# Nanobody recognition of a DUF4258 domain-containing protein

Target, a DUF4258 domain-containing protein: MAAAYARGRKGILYATTLAKVTFTRVEIRASARKHGISDEAMLHAYRNALRYVELEYNGEVQLLVIGTDQTGRLIELVIPADQPPRIIHADELRQKFYSYLR

Starting nanobody (both chains numbered sequentially): QVQLQESGGGLVQPGGSLTLSCAASGYGQRILQMGWFRQAPGKENEGVAAIVMLTGYATYADSVKGRFTISRDNAKDTVYLRMNSLKPEDTAIYYCASGFYNRVTEEERYYWGQGTQVTVSS

Predicted structure:
């Protein structure tokens, strides 16, 4: 049984305790693995994002998320907006997106 | 050090509305998700609503769907819970919770505040 700990200050609560509140883990889709970025690098970039940009593609909003892998290599991720968080694309940051870092 | 500042609780008549807010502060860590849970006397904690800060994806407990709306303001690291059509059974202490990724320990950590009382009574 996961225990909820409700205090008026800092505490540690297991993620599964909040599952009914839908604190969801990010999903990595097969399409995201096509360019050889490891799951760990994708998760590092997601968790330590430097920038994110809303982009429209075919009338749908997707997030371009720019972060780094564990060695500082710039990584781009694509995550659809307003859906359970899932990474559908990952690659080294393409040069056309470098301006978003400024 | 992570801090959560809840506000907006109070006494309201059935059918009324309140908006809770929760501002998070804490340097060097990205907030991944924020949400609310509540505890009424003699009952277990109940998750109410949560939002993924990056994507805006929101989820709700069945008991509040259609009545409550969670929203976020990423510039202020703040979430809001707009509560409409309040019922006596919504009476509880409402706690804000936030999830952070700690780069040093490589763990997701969750923090929560002191709570704010919401009382729905005639």
């Amino acid at each position: 049984m996961a225990a909820a700990y409700a205090r008026g200050r800092k505490g540690i609560l297991y993620a599964t305790t909040l599952a009914k509140v839908t604190f969801t883990r990010v999903e990595i889709r097969a399409s995201a693995r096509k360019h050889g970025i490891s799951d760990e690098a994708m998760l590092h970039a997601y968790r330590n994002a430097l920038r994110y940009v809303e982009l429209e593609y075919n009338g749908e909003v997707q997030l371009l998320v720019i972060g780094t892998d564990q060695t500082g290599r710039l990584i781009e991720l694509v995550i659809p907006a307003d859906q359970p968080p899932r990474i559908i694309h990952a690659d080294e940051l393409r040069q056309k997106f470098y301006s978003y870092l400024r | 050090q992570v801090q959560l500042q809840e506000s907006g609780g109070g006494l309201v008549q059935p059918g009324g509305s309140l908006t809770l807010s929760c501002a998070a502060s804490g340097y060097g860590q990205r907030i991944l998700q924020m949400g609310w849970f509540r505890q009424a006397p003699g009952k277990e904690n109940e998750g109410v609503a949560a939002i993924v800060m990056l994507t805006g994806y929101a989820t709700y407990a069945d008991s509040v769907k259609g009545r409550f709306t969670i929203s976020r303001d990423n510039a202020k690291d703040t979430v809001y819970l707009r509560m409409n059509s309040l019922k006596p059974e919504d009476t509880a202490i409402y706690y804000c919770a936030s999830g952070f990724y700690n780069r040093v320990t490589e763990e997701e950590r969750y923090y929560w505040g002191q709570g704010t009382q919401v009382t729905v009574s005639s």

All structures were modelled, and their effects on binding were predicted rather than measured.

(1) When Q33I was put into the starting binder, predicted affinity fell. Binder Gln33, in CDR1, had only grazed target Thr22, Phe23 and Thr24, yet the isoleucine variant could not be placed reliably. A polar amide may suit this threonine-flanked loop better than a branched hydrocarbon.

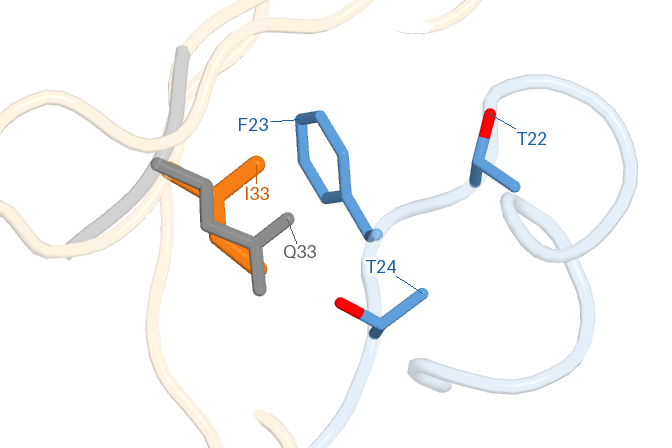
Q33I overlaid on the earlier pose near target Thr22, Phe23 and Thr24, with the old side chain gray, the new one orange and target residues blue. Here and below, any dashes link polar atoms that lie close in one sampled model; the text goes by what most predictions agree on, which may be fewer bonds.

(2) For the binder carrying L32G, predicted association was disfavored relative to the working design, still the starting sequence. Leu32 had brushed target Arg47, and the variant had no dependable binding geometry. So light a contact hardly explained the loss, although glycine may have loosened CDR1.

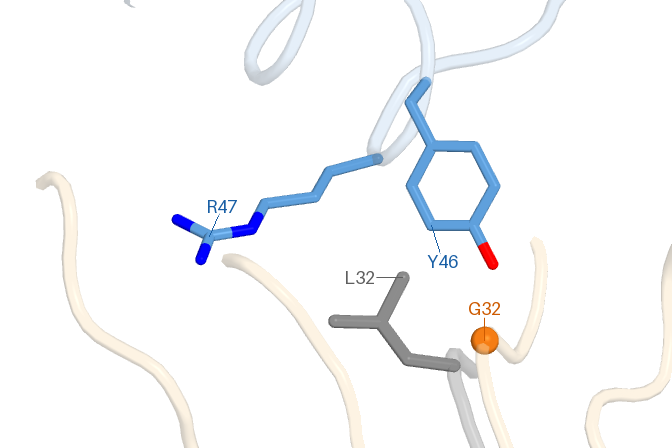
L32G beside target Tyr46 and Arg47.

(3) The predicted affinity conferred by L54N+R103L trailed that of the working design. Leu54 in CDR2 had rested against target Tyr46 and Tyr52, and Arg103 in CDR3 against target Asn48. No convincing complex emerged. Both mutations reversed the polarity of a contact residue, so either could have been responsible.

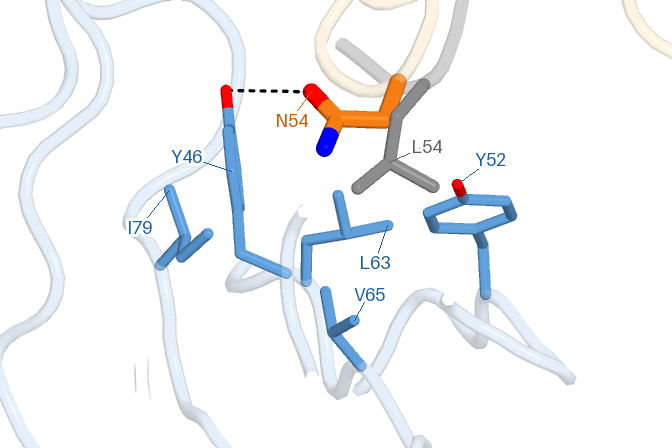
L54N among target Tyr46, Tyr52, Leu63, Val65 and Ile79.

(4) Introducing L32F+L54S lowered predicted affinity and left the binding mode uncertain. Binder Leu54 again gave way to a polar residue, plausibly a poor partner for the two target tyrosine rings, but the bulkier Phe32 near target Arg47 could also have contributed.

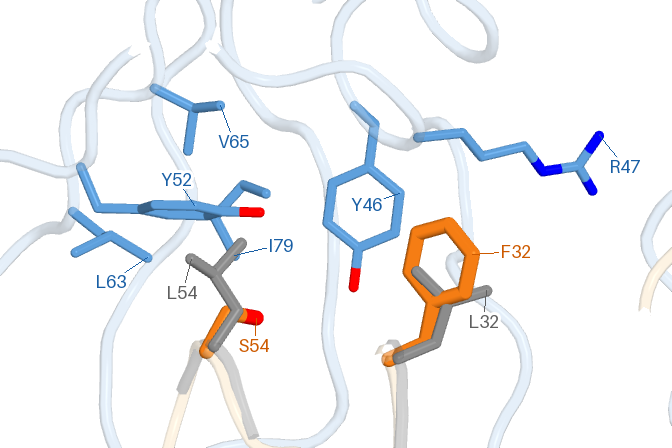
L32F+L54S with target Tyr46, Arg47, Tyr52 and Leu63.

(5) With Y110D, modelled association was favored, and this variant became the working design. Tyr110 in CDR3 had lain against target Leu18 and Phe23, whereas aspartate scarcely reached Phe23. The binder shifted: its Gln33, Phe37 and Tyr57 gained packing with target Thr24, Phe23 and Asp82, respectively, while its Trp112 left target Ala6. Removing the large ring probably allowed this new seating.

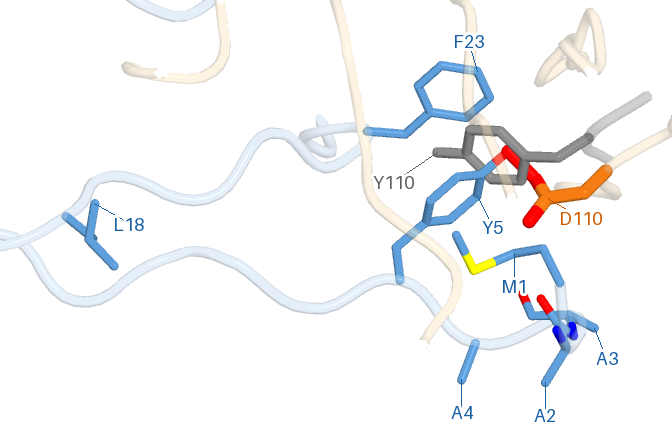
Y110D with target Tyr5, Leu18 and Phe23.

(6) The computed affinity conferred by G99L exceeded that of the working design, and the mutation was kept. Gly99 in CDR3 had offered target Phe23 almost no surface. Leucine packed against the ring, a nonpolar contact that apparently outweighed the lost packing of binder Gln33 with target Thr24.

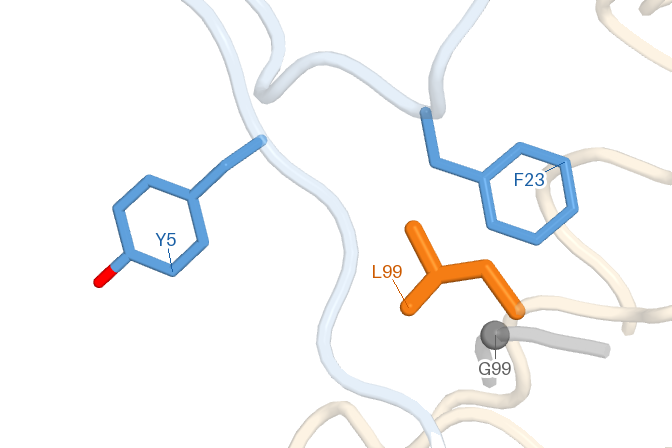
G99L beside target Tyr5 and Phe23.

(7) When S98M was introduced, predicted affinity held, and the working design stayed unchanged. Methionine, like serine, only skimmed target Phe23, so the longer side chain added no real packing at this CDR3 position.

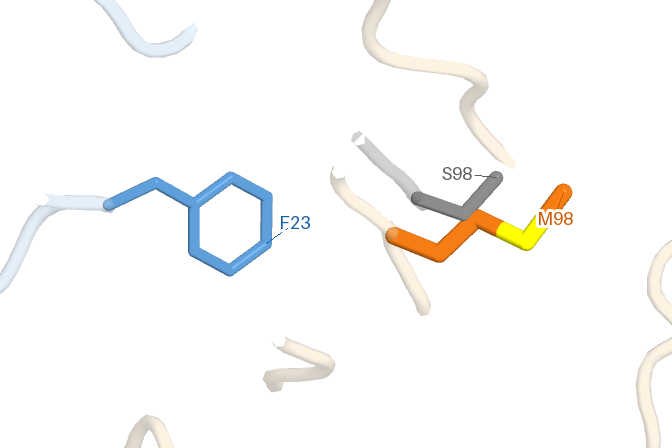
S98M near target Phe23.

(8) For the binder carrying E108V, association was predicted to be less favorable. Glu108 in CDR3 had lain along target Arg47 and formed a salt bridge with it. Valine, short and uncharged, made only glancing contact, suggesting that reach and charge mattered here.

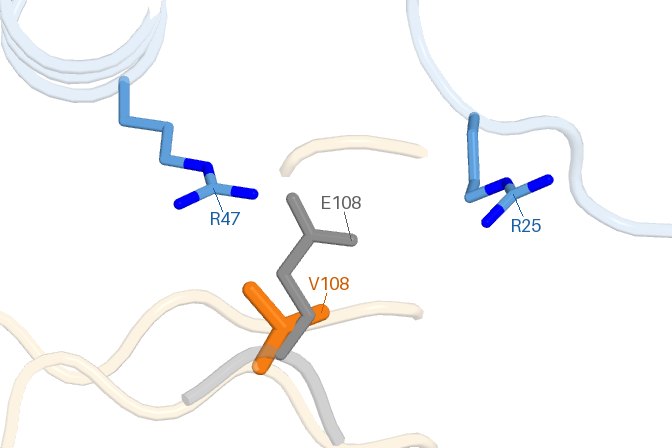
E108V with target Arg25 and Arg47.

(9) The expected affinity conferred by N102D+D110I roughly equalled that of the working design, and neither mutation was retained. Binder position 102 in CDR3 had no persistent partner before or after. Ile110 replaced a faint contact with target Gly8 by packing against Ala6 and Phe23, without net benefit to the pair.

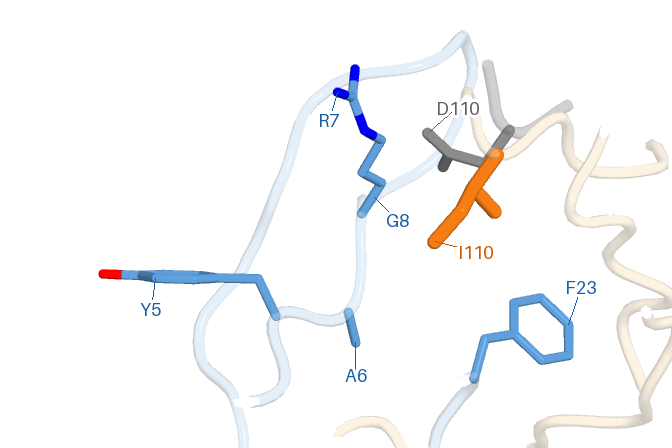
D110I with target Ala6, Gly8 and Phe23.

(10) Putting G35S into the binder sharply reduced predicted affinity. Gly35 in CDR1 had sat just within reach of target Phe23, whereas serine met Thr22 and the binder moved. Its Gln33 regained target Thr24, but its Phe37, Ala50 and Ala97 all lost Phe23. Even a small side chain seemed to crowd the space around that ring.

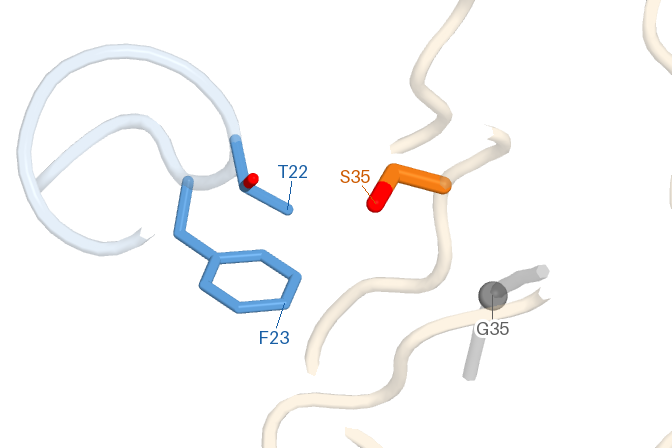
G35S beside target Thr22 and Phe23.

(11) With D110I alone, modelled association was on par with the working design, which kept Asp110. Isoleucine engaged target Phe23, but the pose shifted and binder Glu108 lost its packing with target Arg47. That such different residues served equally suggested the gain in variant 5 came from removing tyrosine more than from adding charge.

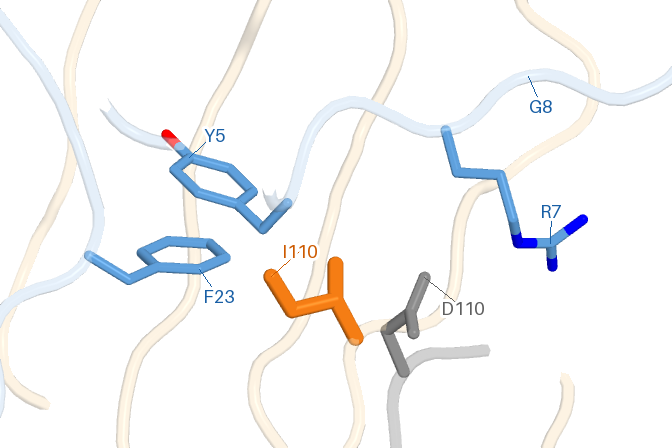
D110I near target Tyr5, Arg7, Gly8 and Phe23.

(12) The predicted affinity conferred by Y101Q fell far short of the working design's. Glutamine still contacted target Arg47, as this CDR3 tyrosine had, but binder Glu108 no longer packed there. Binder Arg30 also lost its hydrogen bond to the target Ala49 backbone while gaining contact with Asn48. The aromatic ring may have held Arg47 in place, perhaps through a cation–π interaction.

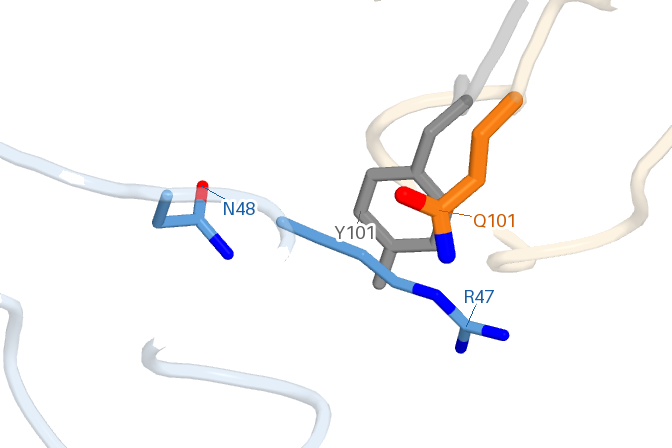
Y101Q beside target Arg47 and Asn48.

(13) When A97L was introduced, computed affinity dropped. Both residues packed against target Phe23 from the base of CDR3, but with leucine the binder shifted, its Phe37 leaving that ring as its Trp112 reached target Arg7. The extra bulk probably disturbed an already close fit.

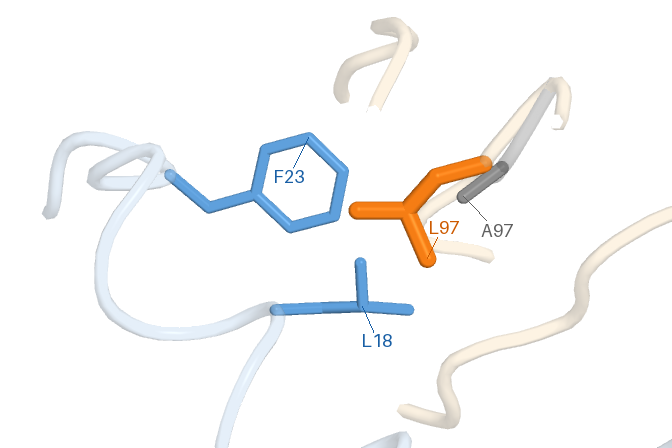
A97L near target Leu18 and Phe23, with the old binder overlaid on the new pose.

(14) For the binder carrying L54I+F100S, predicted association was favored, and both mutations entered the working design. Ile54 kept target Tyr46 and Tyr52 and exchanged Val65 for Leu63, while binder Leu32 gained packing with Tyr46. Position 100 in CDR3 had no lasting target contact in either form. Isoleucine may have fitted the hydrophobic patch better, but neither mutation was tested alone.

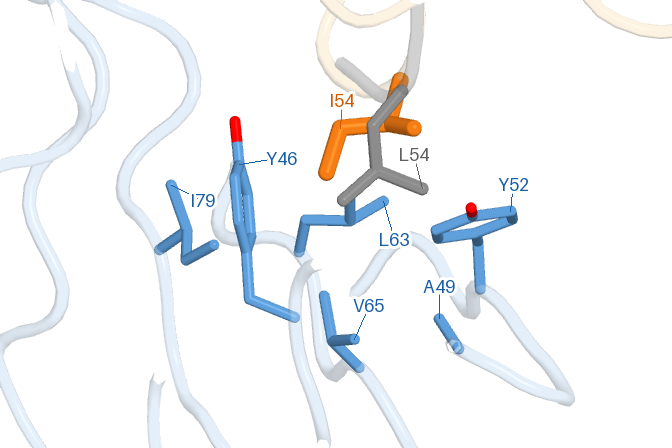
L54I among target Tyr46, Tyr52, Leu63 and Val65.

(15) The modelled affinity conferred by V52F+R109T trailed that of the working design. Binder residue 52, in CDR2, stayed against target Pro85, and residue 109 had no regular partner either way. Binder Leu32 and Thr55 lost target Tyr46 and Ala81, respectively, and the salt bridge from Glu108 to target Arg25 disappeared. The larger ring may have displaced its neighbors.

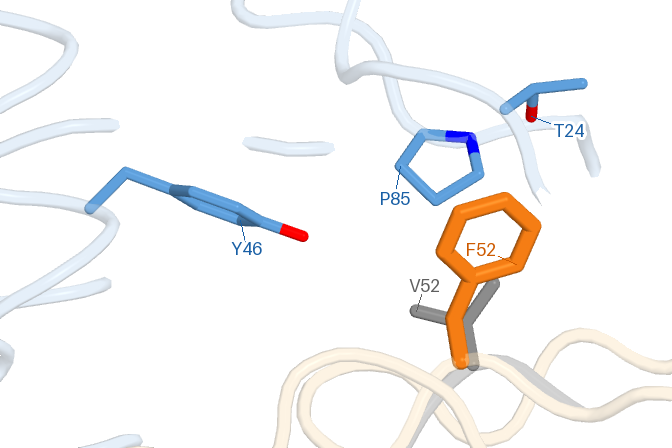
V52F with target Thr24, Tyr46 and Pro85.

(16) Introducing Q33Y+E108T caused a large fall in predicted affinity. Binder Gln33 had packed against target Phe23 and hydrogen-bonded to the Thr24 backbone, while Glu108 had paired with target Arg25 and Arg47. The variant yielded no trustworthy pose. Losing both the amide and the charge was a likely cause, though their shares could not be separated.

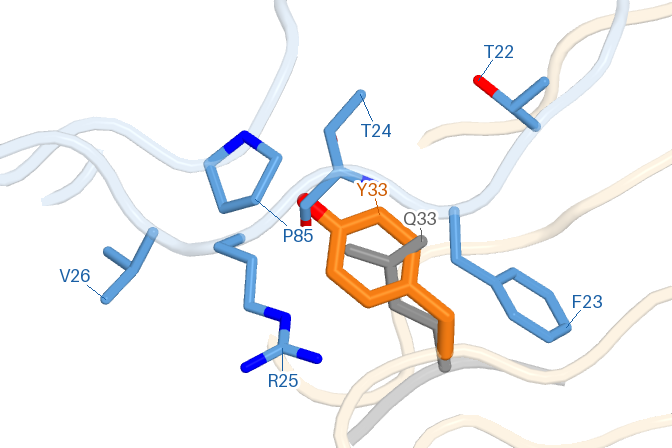
Q33Y overlaid on the earlier pose near target Phe23, Thr24, Arg25 and Pro85.

(17) With V52Y+L99E, computed association was strongly disfavored. The binder's new Tyr52 kept target Pro85 and added a hydrogen bond to Thr24, but binder Leu32 and Thr55 again lost target Tyr46 and Ala81. Glu99 still touched target Phe23, setting a charge where leucine had been. Crowding, the cost of desolvating a carboxylate, or both could have accounted for the loss.

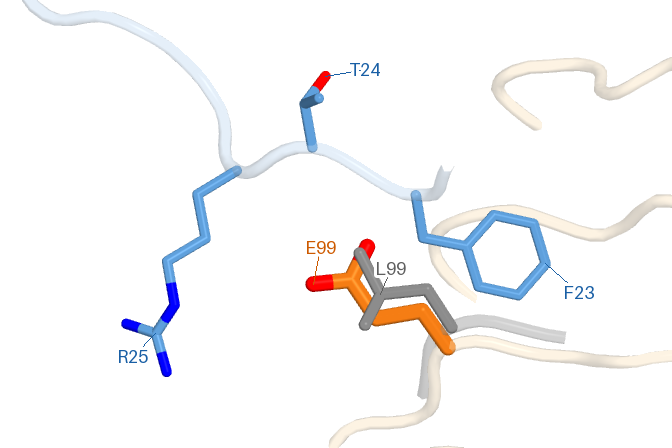
L99E beside target Phe23, Thr24 and Arg25.

(18) The predicted affinity conferred by V52F alone lay far below that of the working design. Contact with target Pro85 persisted, but binder Leu32 and Thr55 lost the same partners as with every aromatic residue tried here, implicating bulk. The contacts did not explain why the penalty had been smaller alongside R109T.

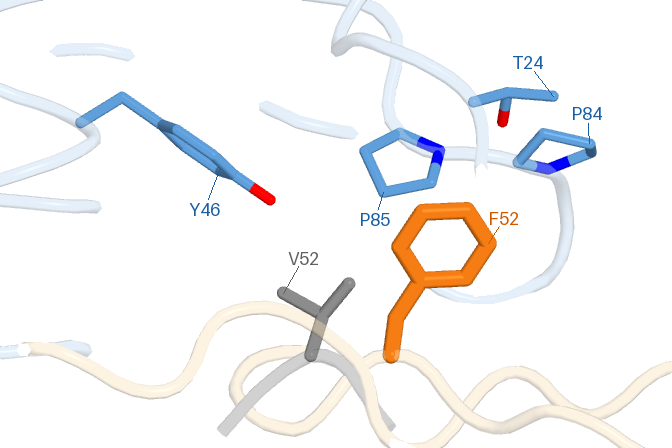
V52F near target Thr24, Tyr46, Pro84 and Pro85.

(19) When A50G+S98I was put into the binder, predicted affinity fell steeply. Ala50 in CDR2 had packed against target Phe23, which Ser98 only grazed, and the variant could not be positioned with confidence. Removing the methyl group may have left a gap, or the branched isoleucine may have distorted CDR3.

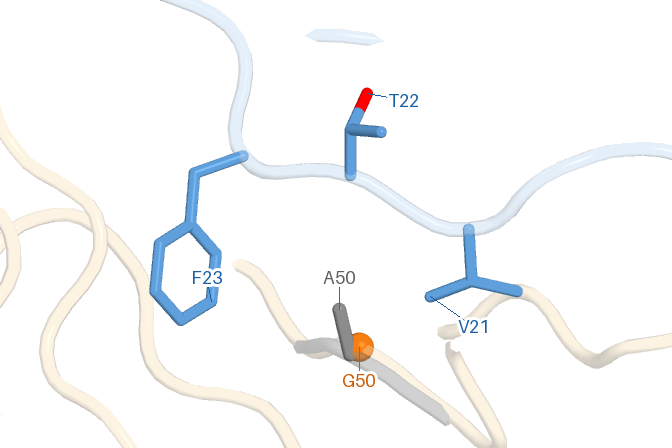
A50G overlaid on the earlier pose near target Val21, Thr22 and Phe23.

The best design was variant 14, which carried L54I+G99L+F100S+Y110D and was predicted to bind far better than the starting nanobody, with a confidently modelled interface.

Final sequence: QVQLQESGGGLVQPGGSLTLSCAASGYGQRILQMGWFRQAPGKENEGVAAIVMITGYATYADSVKGRFTISRDNAKDTVYLRMNSLKPEDTAIYYCASLSYNRVTEEERDYWGQGTQVTVSS

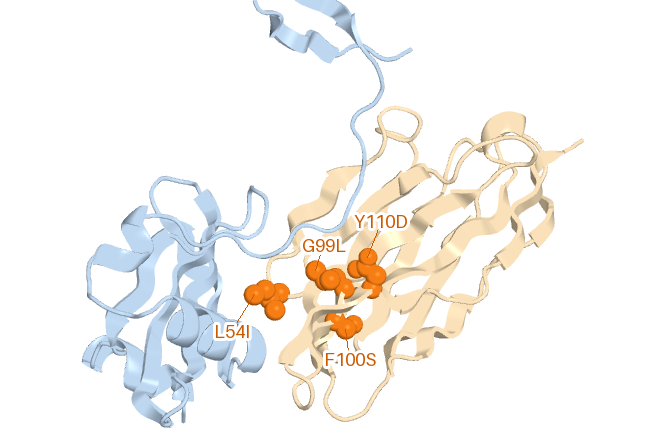
The final complex, with the target pale blue, the binder pale orange and side chains that differ from the start as orange spheres.

The predictions favored a close, largely nonpolar enclosure for target Phe23, built from binder Gln33, Phe37, Ala50, Ala97 and Leu99, with Gln33 also hydrogen-bonding to the target Thr24 backbone. Against target Tyr46, Tyr52 and Leu63 they favored an aliphatic residue at binder position 54, supported by Leu32. Compact binder Val52 suited target Pro85, while binder Thr55 and Tyr57 covered the adjoining loop. Target Arg25 and Arg47 were best met by acidic Glu108, with aromatic Tyr101 alongside Arg47.

On the binder, the predictions argued against a side chain at position 35, added bulk at 97, aromatic rings at 52, glycine at 32 and isoleucine at 33. Position 110 accepted aspartate or isoleucine in place of the less favorable tyrosine. Polar residues at 54 and a charge at 99 also appeared unfavorable, although they were tried only in combination with other mutations.